Mutating a nanobody against a bacterial ArsR-type protein

A surface that mixes oily and charged side chains poses a chemical problem: a binder must shield the oily ones from water while leaving the charges with partners or solvent. The site studied here, on a bacterial protein with an ArsR-type helix-turn-helix domain, was such a surface, and the binder was a nanobody. Nothing was measured experimentally; all structures and binding effects were computational predictions.

Target: MENIVDIMKALSDETRLRIINLLFIKDLCVCDIVETLEITQTKASRHLKYLKNAGLVEDRKKAQWVYYSAVRNTNNKFIDSLIHENIRSKEPYKSDLSNLEAWIIRKDIECD

Starting nanobody: QVQLQESGGGLVQAGGSLRLSCAKSGRGFSTLIVGWFRQAPGKEREFVAAILWDLGSTNYADSVKGRFTILRDKGMNTAYLQMNSLEPEDTAVYYCAAELKDRSTGDYRKFWGQGTQVTVSS

Residues are numbered sequentially along each chain, without antibody numbering conventions. All mutations were in the nanobody, each variant being built on and compared with the best design so far.

1. When Ser57Thr was introduced in CDR2, the predicted verdict for binding was improvement. Serine had only grazed the target's Ser98 and Glu101, whereas threonine rested against Leu97 and Ser98, its extra methyl group plausibly supplying nonpolar surface. Nearby, the binder's Ala50 and the backbone of Ile51 gained contact with Glu101. Thr57 was carried forward.

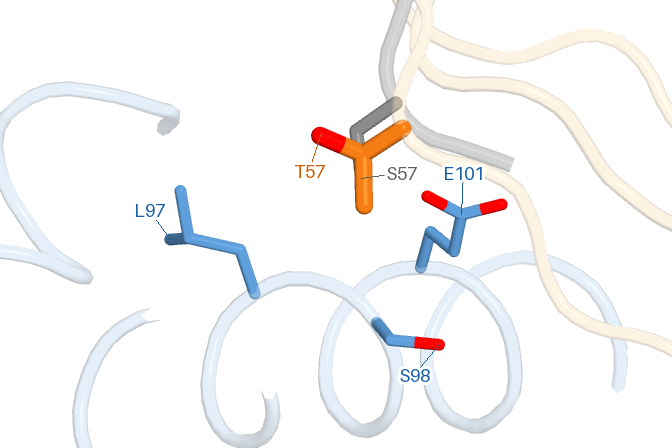
Ser57Thr beside target Leu97, Ser98 and Glu101, with the old side chain gray, the new one orange and target residues blue. Each close-up shows one of several predicted models, with close polar atoms joined by dashes; the description keeps to bonds found in a majority of the models.

2. Predicted affinity following Ile33Val/Thr57Ser was maintained. In CDR1, the smaller valine still reached the target's Glu101, Ile104 and Ile105. Ser57 traded contact with Leu97 and Ser98 for a hydrogen bond to Glu101. The mutations may have offset each other, and the pair was not adopted.

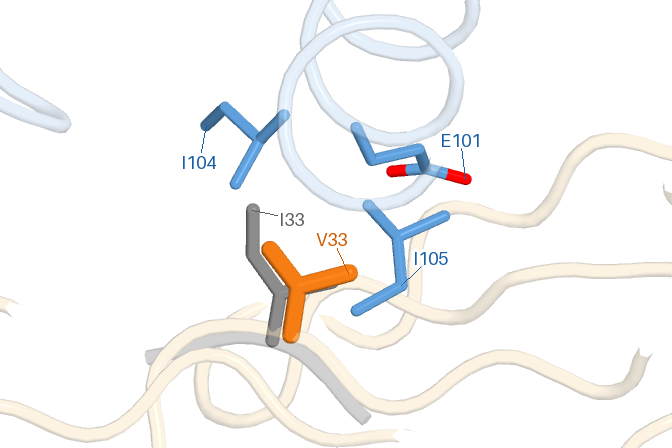
Ile33Val with target Glu101, Ile104 and Ile105.

3. Computationally, the binder carrying Leu55Asp/Asn59Tyr in CDR2 bound very unfavorably compared with the best design so far, and could not be placed reliably on the target. Leu55 had leaned on the target's Arg88, while Asn59 had hydrogen-bonded to Ser98 and Glu101. Bulky tyrosine may have disrupted that network, but the aspartate could also have been responsible.

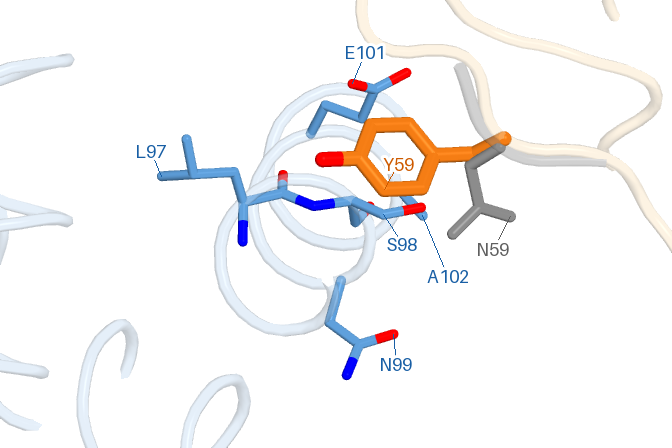
Asn59Tyr, overlaid on the earlier design's pose, with target Leu97, Ser98, Asn99, Glu101 and Ala102.

4. With Lys101Arg in CDR3, the predicted verdict was no change. Neither side chain held a lasting contact with the target, and the positive charge was conserved. Lysine stayed.

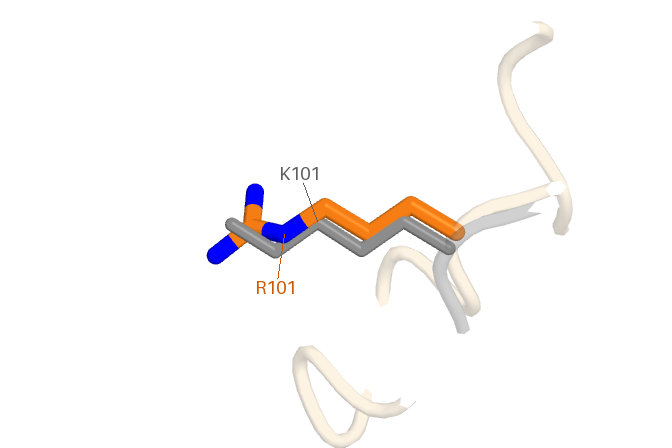
Lys101Arg, with no target residue near enough to draw.

5. Predicted affinity following Tyr108Asn in CDR3 decreased. Tyrosine had lain against the target's Lys26 and hydrogen-bonded to the backbone of Asp27. Asparagine kept only the Lys26 contact, probably lacking the reach to do both. A new salt bridge from the binder's Arg45 to the target's Asp108 did not make up the difference.

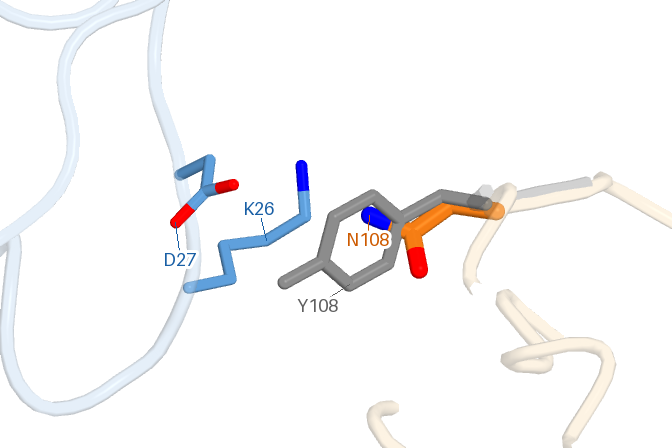
Tyr108Asn with target Lys26 and Asp27.

6. In the models, the binder carrying Ala50Ser/Ile51Asn in CDR2 bound much less favorably. Ser50 added a hydrogen bond to the target's Glu101, and Asn51 kept the backbone bond to it. However, the binder's Phe47 lost Ile105, and Thr57 lost Leu97 and Ser98. One or both polar replacements may have unsettled the surrounding packing.

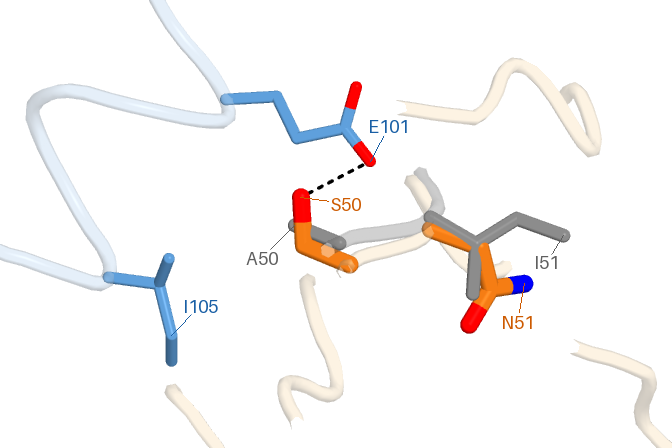
Ala50Ser/Ile51Asn with target Glu101 and Ile105.

7. When Leu100Met was introduced in CDR3, the computed verdict was no change. One sizeable hydrophobic side chain replaced another, and neither engaged the target consistently. Leucine was retained.

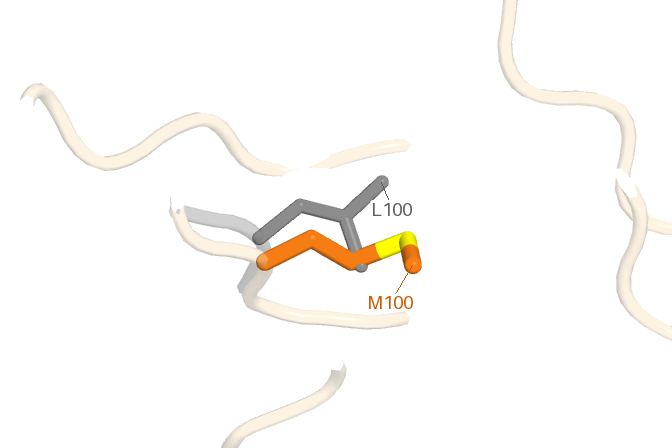
Leu100Met, with no target residue within drawing range.

8. Expected affinity following Ile33Tyr decreased sharply. Tyrosine still touched the target's Ile104 and Ile105 but lost Glu101, and the framework residues Phe37 and Phe47 both lost the target's Arg106. Since valine had preserved this position's contacts, the ring was probably too large and shifted the binder.

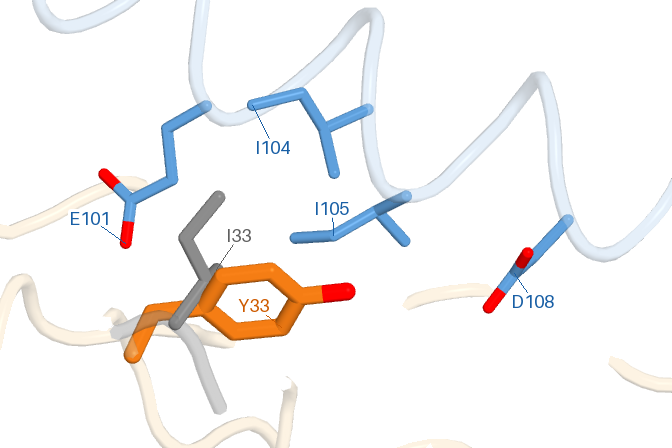
Ile33Tyr with target Glu101, Ile104, Ile105 and Asp108.

9. Computationally, the binder carrying Ala97Tyr at the base of CDR3 bound far less favorably. Alanine had fitted against the target's Ile105; tyrosine merely brushed Ile104. Contacts formed elsewhere, but Phe37 and Phe47 again lost Arg106, and the binder's Ile33 lost Ile104. There seemed to be no room here for a ring.

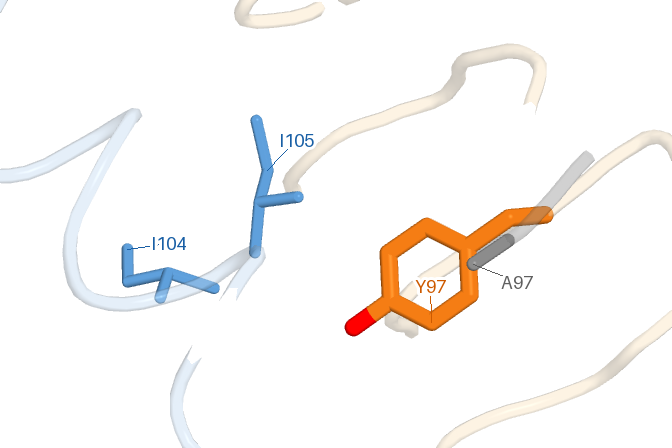
Ala97Tyr with target Ile104 and Ile105.

10. With Tyr108His, the predicted verdict was severe impairment. Histidine touched the target's Lys26 and Asp27 and hydrogen-bonded to Lys26, but the bond to the Asp27 backbone disappeared, as did the one between the binder's Ile51 and Glu101. Both replacements for Tyr108 thus lost the Asp27 bond, suggesting that tyrosine's reach mattered, although the contacts did not explain why histidine cost more.

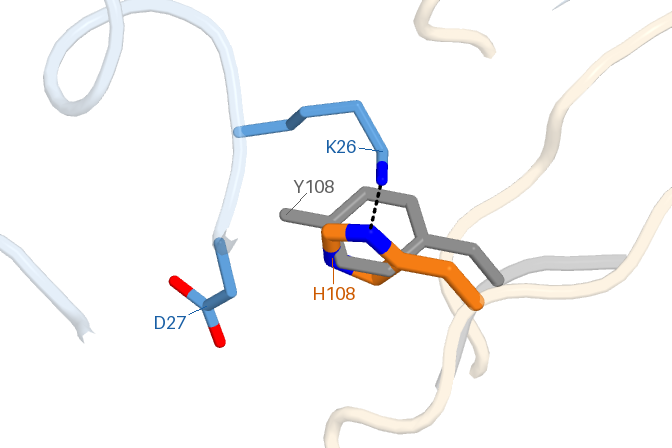
Tyr108His with target Lys26 and Asp27.

11. Modelled affinity following Ile51Leu was maintained. The binder's residues 51 and 52 both lost their backbone hydrogen bonds to the target's Glu101, while Thr57 gained contact with it. Those bonds were apparently dispensable in this setting. Isoleucine stayed.

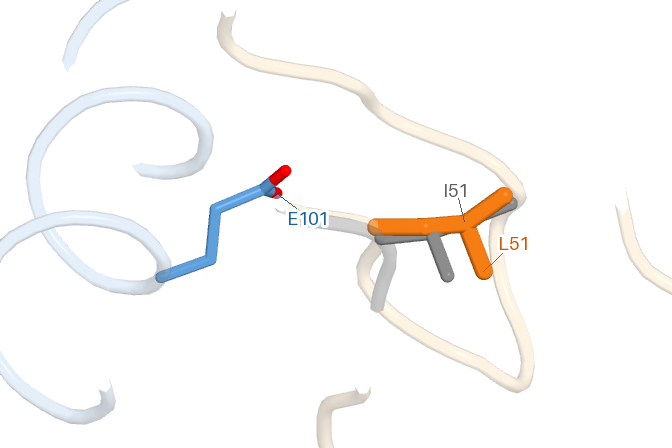
Ile51Leu with target Glu101.

12. In the models, the binder carrying Leu32Tyr in CDR1 bound very unfavorably. Tyrosine lay against the target's Lys26 as leucine had, and the binder's Asn59 lost some contact with Ser98. These small differences did not account for so large a drop.

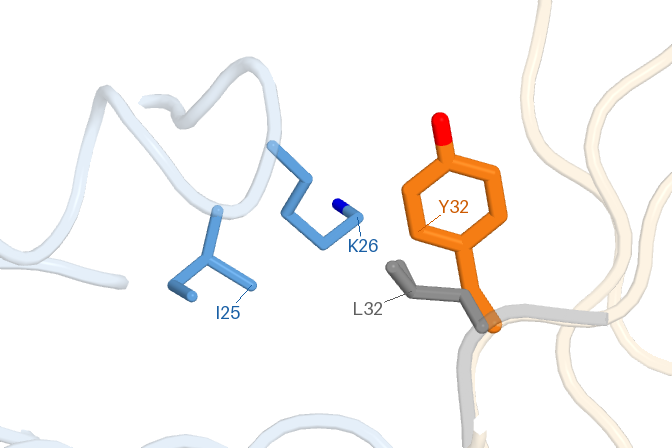
Leu32Tyr with target Ile25 and Lys26.

13. When Leu52Gln/Thr57Tyr was introduced in CDR2, the predicted verdict was strong impairment. Glutamine kept the backbone bond to the target's Glu101 but gave up leucine's packing with Ile25 and Glu101. Tyr57 retained Leu97 and lost Ser98. Lost hydrophobic contact and added bulk were both plausible causes, and could not be separated.

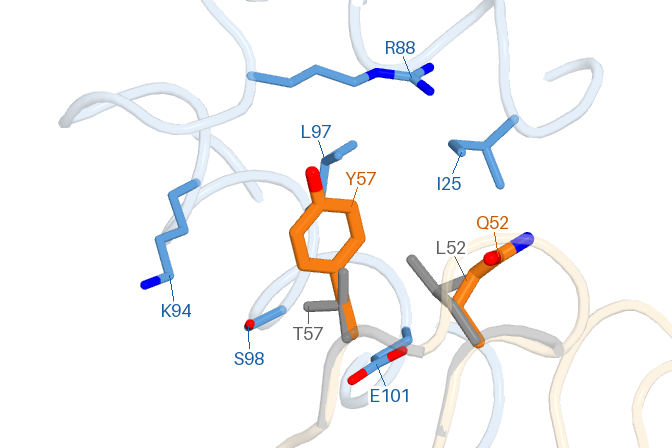
Leu52Gln/Thr57Tyr with target Ile25, Arg88, Lys94, Leu97, Ser98 and Glu101.

14. Predicted affinity following Gly35Trp in CDR1 decreased steeply. Glycine had scarcely reached the target's Ile105, whereas tryptophan pressed on Glu101, Ile104 and Ile105. Meanwhile, the binder's Ile33 lost Glu101 and Ile105, and Leu32 lost Lys26. The large ring appeared to win its contacts by displacing its neighbors.

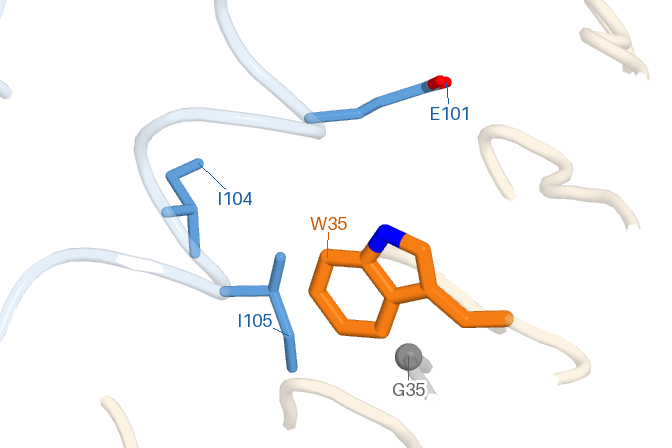
Gly35Trp with target Glu101, Ile104 and Ile105.

15. Computationally, the binder carrying Thr58Lys in CDR2 bound comparably to the best design so far. Both residues hydrogen-bonded to the target's Ser98 through their backbone, which probably made the side chain unimportant. Threonine was kept.

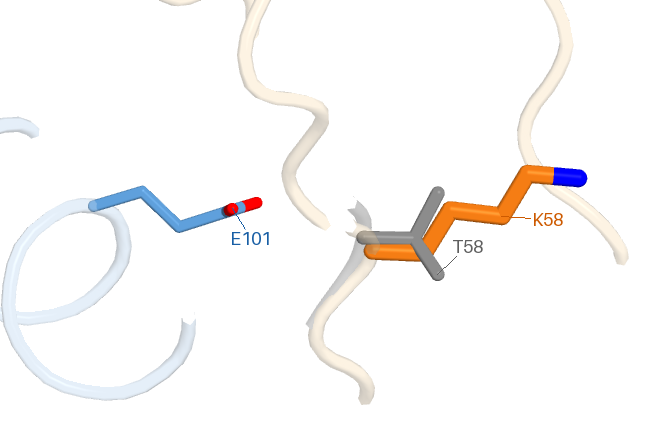
Thr58Lys with target Glu101.

16. With Thr57Ser/Leu100Ala, the computed verdict was severe impairment. Ser57 again exchanged the target's Leu97 and Ser98 for a hydrogen bond to Glu101, and the binder's Ile33, Phe37 and Ala50 each lost contact with part of the site. Position 100 remained out of steady contact. Because Ser57 had been tolerated in variant 2, Leu100 may have supported CDR3 in a way methionine could and alanine could not, though Leu100Ala was never tried alone.

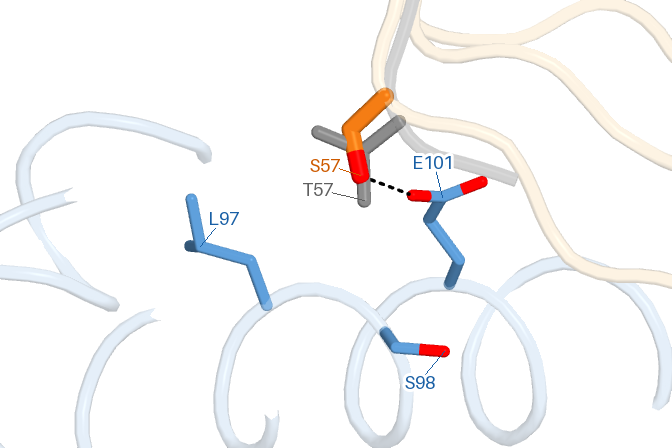
Thr57Ser with target Leu97, Ser98 and Glu101.

17. Predicted affinity following Leu32Met/Glu99Asp increased. In CDR1, methionine only skimmed the target's Ile25 and Lys26, where leucine had rested on Lys26. In CDR3, the shorter aspartate preserved glutamate's salt bridge to Lys26 and its contact with Ile104. The binder's Asp107 gained packing with Lys62, while Leu52 lost its backbone bond to Glu101. The contacts gave no clear reason for the gain, and neither mutation could be credited alone. Both were carried forward.

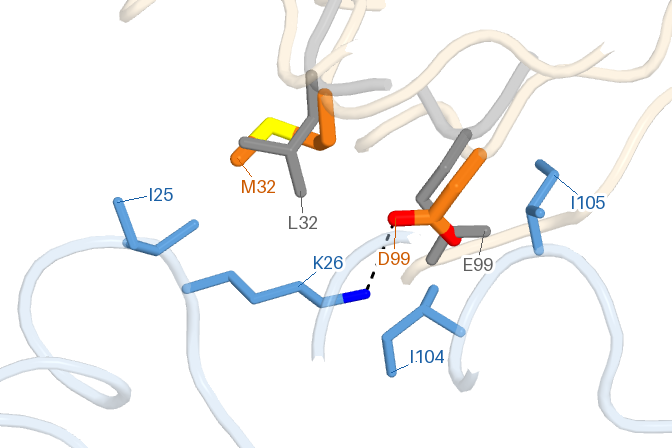
Leu32Met/Glu99Asp with target Ile25, Lys26, Ile104 and Ile105.

The best design overall carried Leu32Met/Ser57Thr/Glu99Asp. It was predicted to bind far better than the starting nanobody, with a confidently modelled interface.

Final nanobody: QVQLQESGGGLVQAGGSLRLSCAKSGRGFSTMIVGWFRQAPGKEREFVAAILWDLGTTNYADSVKGRFTILRDKGMNTAYLQMNSLEPEDTAVYYCAADLKDRSTGDYRKFWGQGTQVTVSS

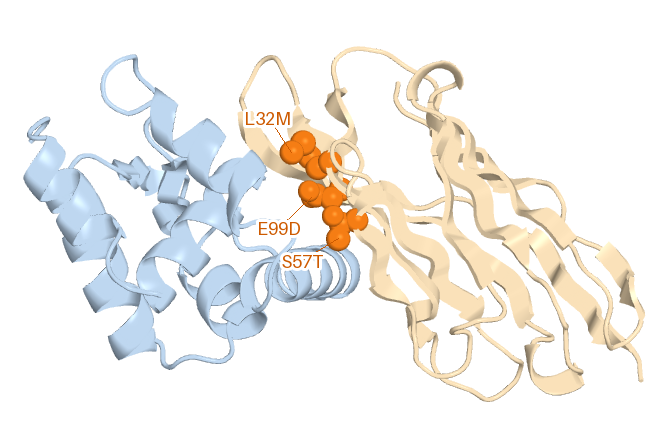
The final complex, with the target pale blue, the binder pale orange and the side chains that differ from the start as orange spheres.

For this target, the predictions favored a close hydrophobic fit around the helix bearing Glu101, Ile104, Ile105 and Arg106. The binder supplied it with a branched aliphatic residue at 33, phenylalanines at 37 and 47, and very small residues at 35, 50 and 97. In CDR2, the favored design had leucines at 52 and 55 against the target's Ile25, threonine at 57 against Leu97 and Ser98, and asparagine at 59 hydrogen-bonding to Ser98.

Around that core, CDR3 supplied the polar partners: an acid at 99 for the target's Lys26, Asp107 for Lys62, Tyr108 for the Asp27 backbone, and Lys110 for the backbone of Ile105 and Lys107. Binder positions 51, 58, 100 and 101 tolerated some substitution without predicted gain. The predictions argued against aromatic rings at 32, 33, 35 and 97, against shorter polar residues in place of Tyr108 and, less certainly because those mutations came in pairs, against polar replacements for the hydrophobic residues of CDR2. They favored modest changes that preserved the existing fit over new contacts made at a neighbor's expense.